# Substitutions in a nanobody against a Nocardioidaceae AMP-dependent synthetase/ligase domain-containing protein

Target sequence: MRSRSVTNVSWDLLDAPVIHGRGEEPVIQAPAGRTWTHARLLEEVAALGGLLHHLGVGPGVPVVVDLAEDHAVEAVVAALATARVGGVVRTDEDPAAPVTVVSGGVDPAPDGRTRLVRTRGGEVVVEPDLDWSVMLRAGRTDPAACEVLEPGAAYSPTRSVVEQAEALAAEPAPYAPEALRRLLQV

Starting nanobody (VHH) sequence, numbered sequentially: EVQLVESGGGLVQPGGSLRLSCAASGRTSSIKFMGWFRQAPGQEREFVALISSDGIIIDYSDSAKGRFTISRDNAKNTVYLQMNSLKPEDTGVYFCAASVSYTRPWDYWGQGTQVTVSS

The predicted pose of the binder on its target:
């Protein structure tokens, strides 16, 4: 029998508080925006993780997160969902990335690469791009489990999962959306 | 539906050991996690340990690490909590819980078994 502690940023930030009975405590608080509890954010992260896993993201696989400033919570969700399935969070172009997450207002991907597009309402996401809201709804039917990762596994090109967990622990929840976005390097 | 029945509680001196069991029945194939919580009088229920259905994910509270071991017998649909080096602060009612989701709070609970650590 193998027995391992979970080594995953999504587990540390979201699953552990929820499992320990603190799921209704805020993790994100915005002065003029929505408060997100650990439980609610975990649901979104796991749903997107399920989609990412379906699209080929797993341990060591990069995901490019290139979301506009007004999509801070979406950037947090994308980073944590990537980490949840063991992927590597990137913010610059990476030809190995099967998925790029972007804000709306862009032309369809010129090279046929999979893009997950977050719109601002009223915009239509055209094939071959995937709509964020539609895909999250689909992902709720098959939410991702957390990957158990090696302590030295990469979170990003510049940090291991352990180093990223330490960065988060140094600044306890709840966070403003932009603060958590910065801590997650997206 | 999932039903959980705990056993193995009792009175033990400090430094002693107990092994708790939780037998699951019903729709056990839907279970993603099983775990243990405890509640001392006048306190909120607190997490002790969990194990995933495949045994790969195991987690402990800080107070349990190094002293308690959670394990699973899949053939019997039973989860165990081996508690060593027991301290008076481990006293409480121990509840088995099961979750059918990776993301939602624990869905099913047992009735609890009393553990008392006292000289």
């Amino acid at each position: 029998m193998r027995s391992r502690s979970v080594t995953n940023v999504s587990w540390d930030l979201l699953d552990a508080p929820v499992i320990h009975g603190r799921g209704e405590e805020p993790v994100i608080q915005a002065p003029a925006g929505r408060t997100w509890t650990h439980a609610r954010l975990l649901e979104e992260v796991a749903a997107l993780g399920g989609l990412l896993h379906h699209l080929g993201v797993g341990p060591g696989v990069p995901v490019v997160v290139d979301l506009a400033e007004d999509h801070a919570v979406e950037a947090v969700v994308a980073a944590l969902a990537t980490a949840r399935v063991g992927g590597v969070v990137r913010t610059d172009e990476d030809p190995a990335a099967p998925v790029t997450v972007v804000s709306g207002g862009v032309d369809p991907a010129p090279d046929g690469r999979t893009r997950l597009v977050r719109t601002r309402g009223g915009e239509v996401v055209v094939e071959p791009d995937l709509d964020w809201s539609v895909m999250l709804r689909a992902g709720r039917t098959d939410p991702a489990a957390c990957e158990v990762l090696e302590p030295g596994a990469a979170y990003s090109p510049t940090r291991s999962v352990v180093e990223q967990a330490e960065a988060l622990a140094a600044e306890p929840a709840p966070y403003a959306p932009e603060a958590l976005r910065r801590l997650l390097q997206v | 539906e999932v039903q959980l029945v705990e056993s193995g509680g009792g009175l033990v001196q400090p430094g002693g050991s107990l092994r708790l069991s939780c037998a699951a029945s019903g729709r056990t194939s839907s279970i993603k996690f099983m775990g243990w919580f405890r509640q001392a009088p006048g306190q909120e229920r607190e997490f002790v340990a969990l194990i995933s259905s495949d045994g790969i994910i195991i987690d402990y509270s800080d107070s349990a690490k190094g002293r308690f071991t959670i394990s699973r017998d899949n053939a019997k649909n039973t989860v165990y909590l081996q508690m060593n080096s027991l301290k008076p602060e481990d006293t409480g009612v121990y509840f088995c819980a099961a979750s059918v989701s990776y993301t939602r709070p624990w869905d099913y609970w047992g009735q609890g078994t009393q553990v008392t650590v006292s000289s």

All structures were computer models, and effects on binding were predicted from them, not measured.

1. The first design combined I56R and D59W in CDR2. The predicted outcome was a loss of affinity. Binder R56 exchanged isoleucine's contact with target V148 for a salt bridge to target E147. Binder D59 had rested against target W11, and the larger tryptophan also reached target A16, I19 and H20. These plausible contacts did not explain the loss, and neither substitution could be blamed individually. The starting design was retained.

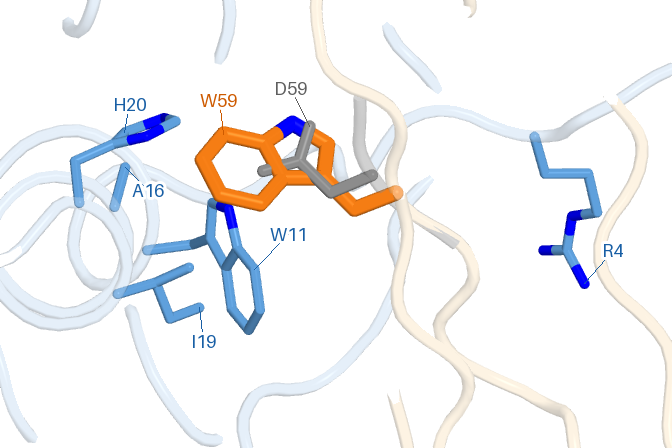
D59W near target W11, A16, I19 and H20, with the old side chain gray, the new one orange and target residues blue. In every panel, a dashed line is a polar contact in that particular model; only those that persist from model to model count as bonds in the text.

2. Y102V, in CDR3, was predicted to improve binding. The tyrosine had contacted target A145, whereas the valine lay against both P143 and A145 in the same loop. A compact nonpolar side chain probably fitted these small residues better, although binder I57 lost contact with target V6. Y102V was carried forward.

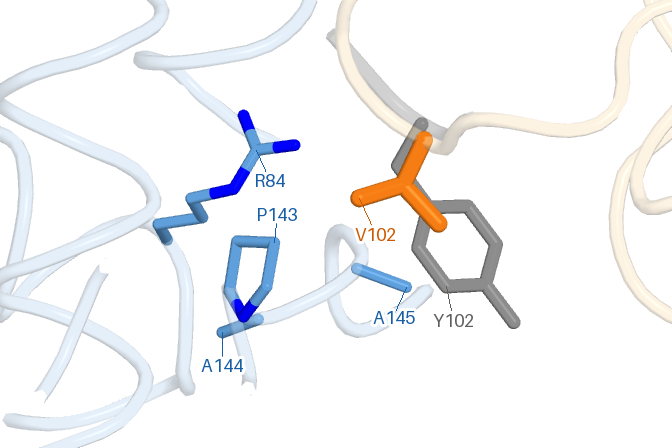
Y102V with target R84, P143, A144 and A145.

3. Relative to the best design so far, I56R made the nanobody a better predicted binder. The arginine formed a salt bridge with target E147 while preserving isoleucine's contact with target V148, and binder I57 regained target V6. Arginine likely suited this loop because it offers both a positive tip and a nonpolar stem. I56R was kept alongside Y102V.

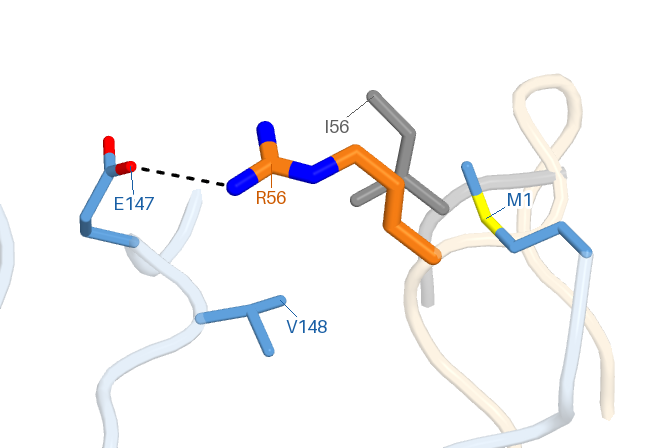
I56R with target E147 and V148.

4. Together, L50I and D59G in CDR2 appeared detrimental to predicted binding. Binder L50 had contacted target W11 and I19, but isoleucine, which branches closer to the backbone, reached only I19. Glycine gave up the light contact of binder D59 with target W11 and H20. Reduced coverage of this helical surface may have caused the loss, though the two effects could not be separated. Both substitutions were dropped.

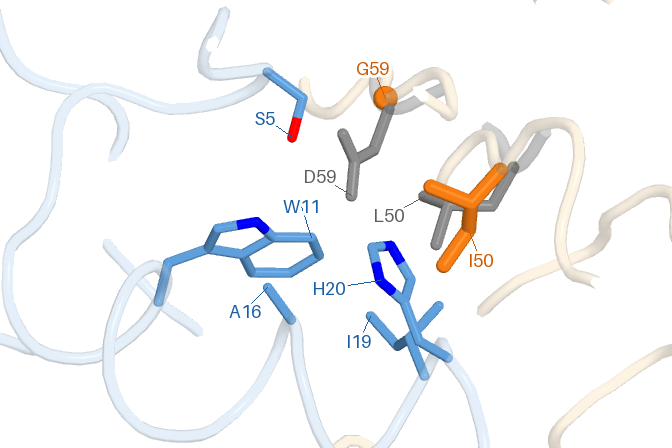
L50I and D59G with target W11, A16, I19 and H20.

5. With D59W, the binder was expected to bind less tightly. The aspartate had only grazed target W11 and H20, while the tryptophan covered W11, A16, I19 and H20. However, binder W106 in CDR3 lost its contact with target I19, which may have offset the added packing. The substitution was not adopted here.

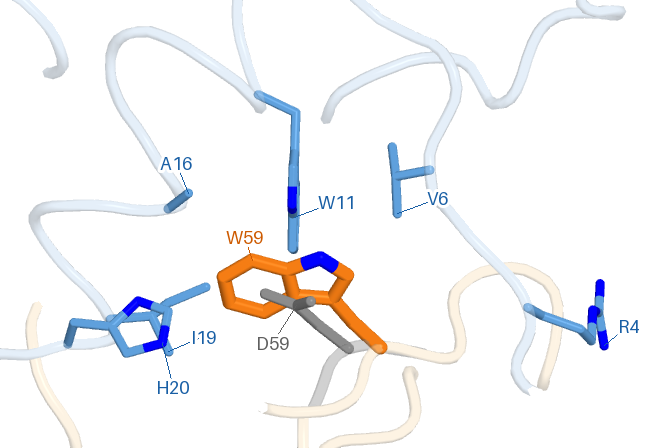
D59W with target V6, W11, A16, I19 and H20.

6. The next design carried L50F. The predicted outcome was reduced affinity. Like leucine, phenylalanine contacted target W11 and I19. Binder I57 gained target V148, but binder F33 in CDR1 lost target W11, suggesting that the larger ring crowded its neighbor. Leucine was retained.

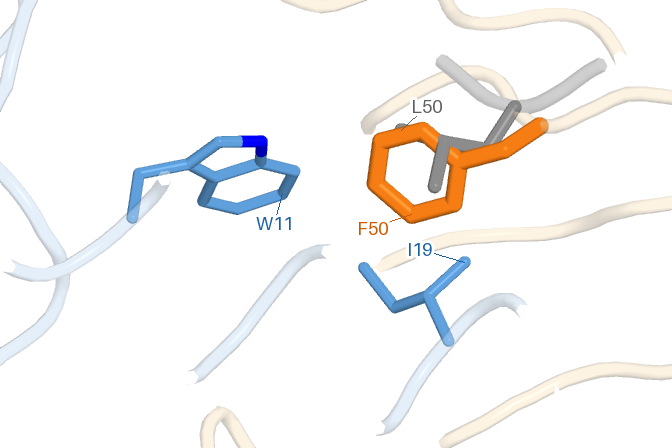
L50F with target W11 and I19.

7. R56F was predicted to weaken binding. The salt bridge to target E147 disappeared, and the phenylalanine only brushed target R2, R4 and V148. An uncharged ring apparently could replace neither arginine's charge pairing nor its packing against V148. R56 stayed.

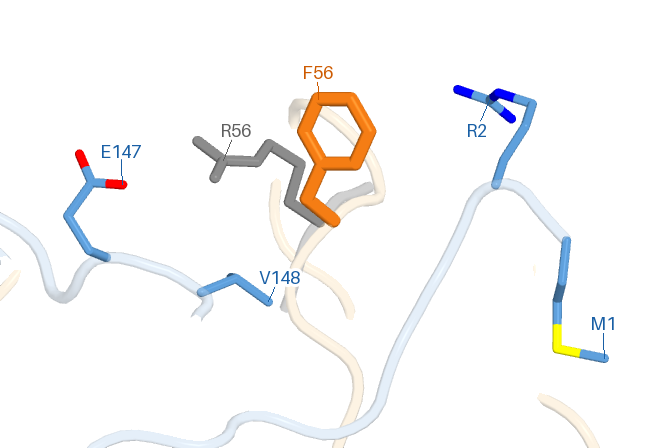
R56F with target R2, E147 and V148.

8. Compared with the best design so far, T103V in CDR3 gave a roughly equivalent predicted binder. Threonine and valine are similar in shape, and both rested on L42 in a target helix. Binder I57 also picked up target V148. The threonine hydroxyl therefore seemed dispensable, but without a clear gain T103 was retained.

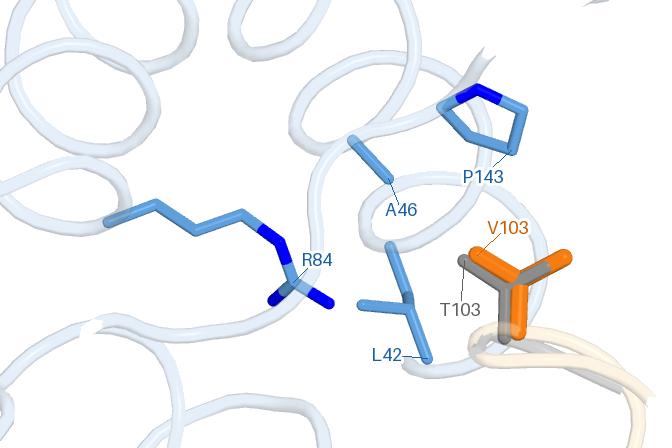
T103V with target L42, A46, R84 and P143.

9. T103R appeared strongly detrimental to predicted binding. Threonine had sat against target L42, but the arginine variant could not be placed reliably on the target, so its contacts were unknown. A long, positive side chain may have been poorly suited to a nonpolar site near target R84. It was discarded.

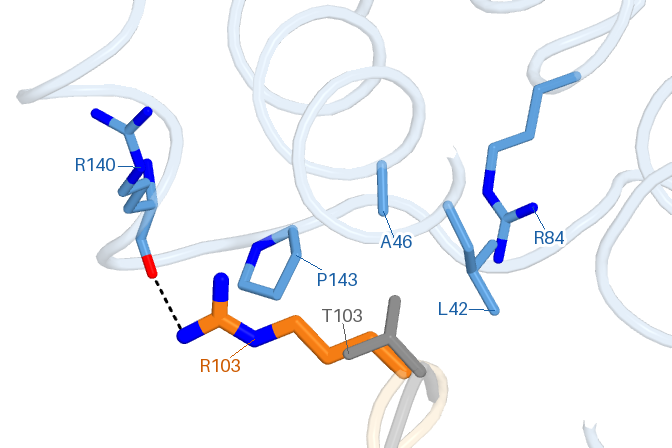
T103R with target L42, A46, R84 and R140.

10. With T103K, the binder was expected to bind far less tightly. Again, no dependable model of the complex emerged. Given the tolerance of valine, the lysine and arginine results suggested that the site at target L42 disfavored length, positive charge or both. T103 remained.

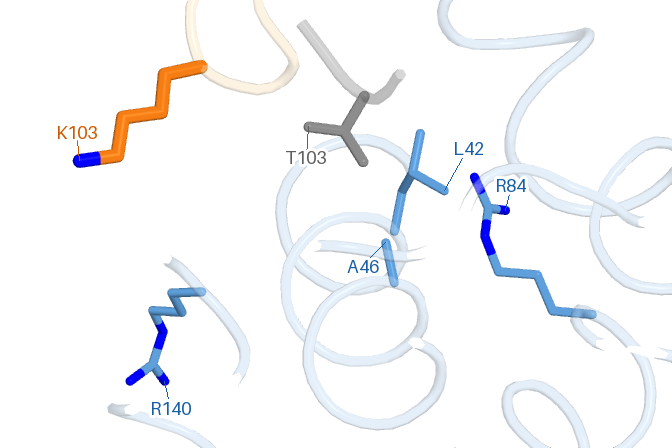
T103K laid onto the earlier design's pose, with target L42, A46, R84 and R140.

11. The next substitution was F33I, in CDR1. The predicted outcome was a loss of affinity. Phenylalanine had packed against target W11, whereas isoleucine made only glancing contact with W11 and I19. New backbone hydrogen bonds, from binder I58 to target S5 and binder V102 to target R84, apparently did not compensate for losing the aromatic packing. F33 was kept.

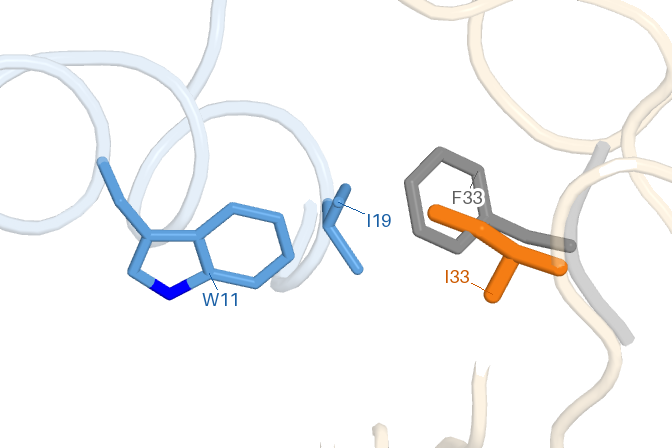
F33I with target W11 and I19.

12. F33T weakened predicted binding. The small, polar threonine made no lasting contact with the target, although the backbone hydrogen bond from binder V102 to target R84 reappeared. Both replacements suggested that, in this background, position 33 needed a large ring to reach target W11. F33 again stayed.

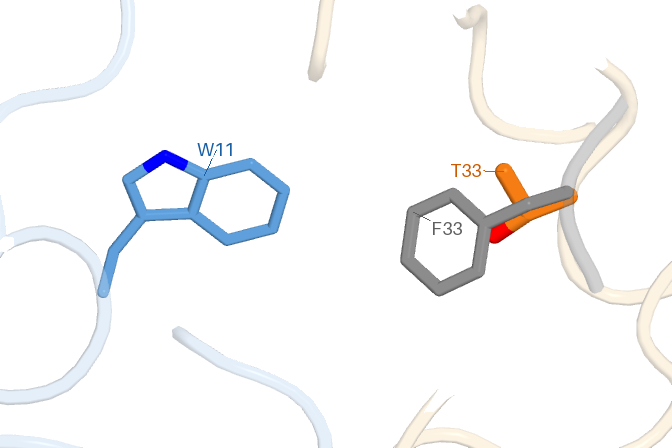
F33T with target W11.

13. Relative to the best design so far, R56F with V102I made the nanobody a much poorer predicted binder. Binder F56 lay against target R4, giving up the E147 salt bridge and the V148 contact. Binder I102 added target A144 to valine's contacts with P143 and A145, while framework residue F47 of the binder lost target I19. The loss exceeded that from R56F alone, hinting that the bulkier isoleucine added a cost, although V102I was not tested separately. Neither was kept.

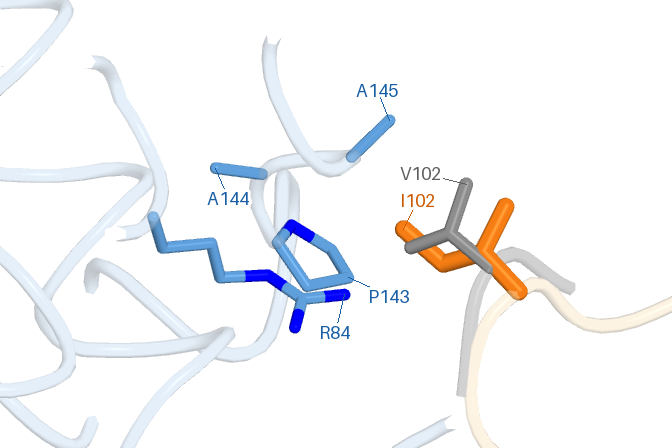
V102I with target R84, P143, A144 and A145.

14. D59W combined with R104M, in CDR3, appeared strongly beneficial to predicted binding. Binder W59 replaced aspartate's marginal contacts with packing across target V6, W11, A16, I19 and H20. Binder R104 had made no stable contact, whereas methionine settled against target W11 and I19, and binder V102 gained target A144. Meanwhile, binder F33, I57 and W106 lost target W11, V6 and I19, respectively.
Because D59W alone had been unfavorable in the same background, adding R104M made the difference, plausibly by placing a flexible, nonpolar chain on the hydrophobic patch. Whether M104 needed W59 was not tested. Both were carried forward.

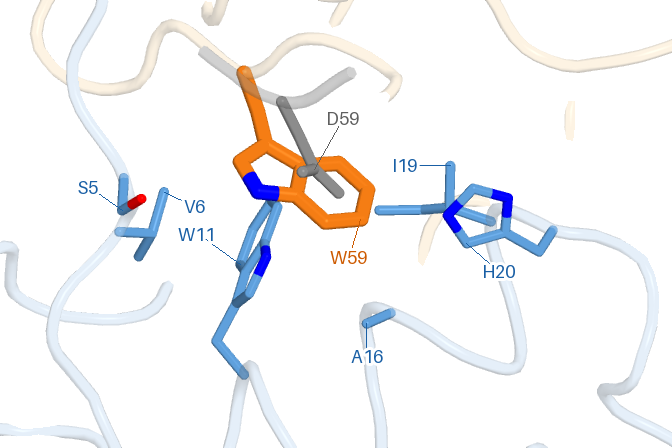
D59W with target V6, W11, A16, I19 and H20.

15. With I57A in CDR2, the binder was expected to bind far less tightly. Isoleucine had packed against target W11, but alanine merely skimmed target V6 and V148. Binder W59 also lost target V6, while binder V102 gained a backbone hydrogen bond to target R84. Shortening the side chain probably left a gap beside W11. I57 was retained.

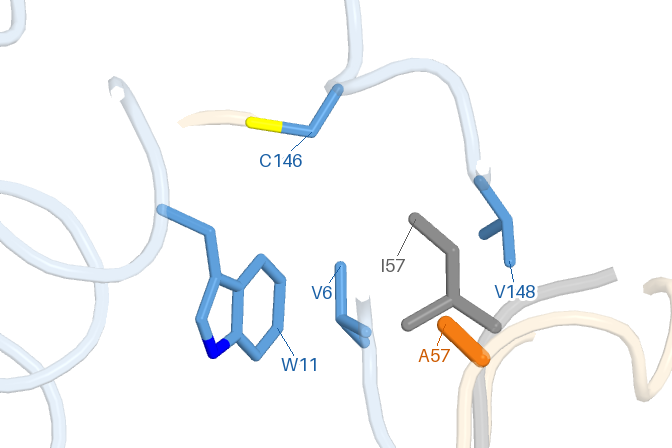
I57A with target V6, W11 and V148.

16. The next design carried I57V. The predicted outcome was lower affinity. Valine preserved the contact with target W11, but binder W59 again lost target V6 and binder V102 again bonded to target R84 through its backbone. The decline from isoleucine through valine to alanine suggested that nonpolar volume mattered here. I57 was kept.

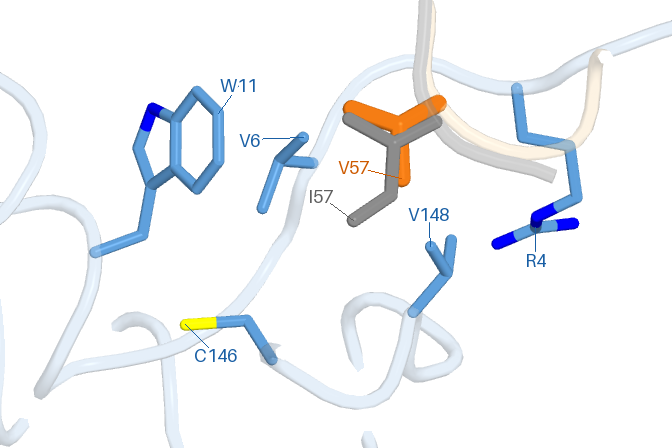
I57V with target V6, W11 and V148.

The best design overall was design 14, carrying I56R, D59W, Y102V and R104M. It was predicted to bind far better than the starting nanobody, and its interface was modelled with confidence.

Final sequence: EVQLVESGGGLVQPGGSLRLSCAASGRTSSIKFMGWFRQAPGQEREFVALISSDGRIIWYSDSAKGRFTISRDNAKNTVYLQMNSLKPEDTGVYFCAASVSVTMPWDYWGQGTQVTVSS

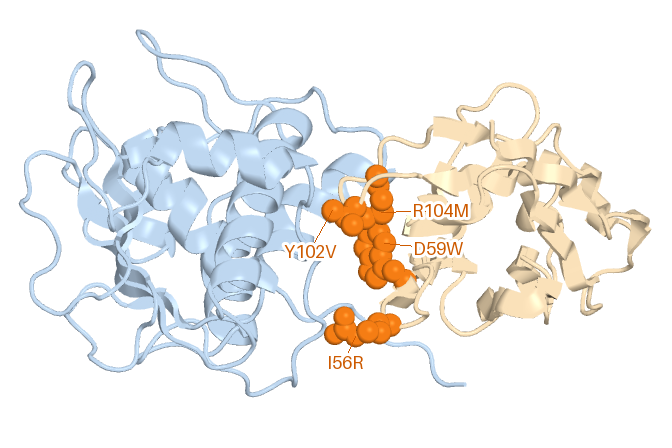
The final complex, with the target pale blue, the binder pale orange and side chains that differ from the start shown as orange spheres.

The predictions favored close, nonpolar coverage of the target's helical patch around W11, I19 and H20, supplied by binder F47, L50, I57, W59 and M104. Leucine was preferred at position 50 and isoleucine at 57, while tryptophan at 59 was favored only alongside methionine at 104. Around this patch, they favored arginine at binder position 56 to pair with target E147, a compact valine at 102 against target P143 to A145, and a small, uncharged threonine or valine at 103 against target L42.

The predictions argued most strongly against long, positive side chains at binder position 103 and truncation at 57. They also disfavored phenylalanine at 50 or 56, and smaller residues at 33, though these were tested only while F33 still contacted target W11. Added contacts alone did not ensure a predicted gain in affinity.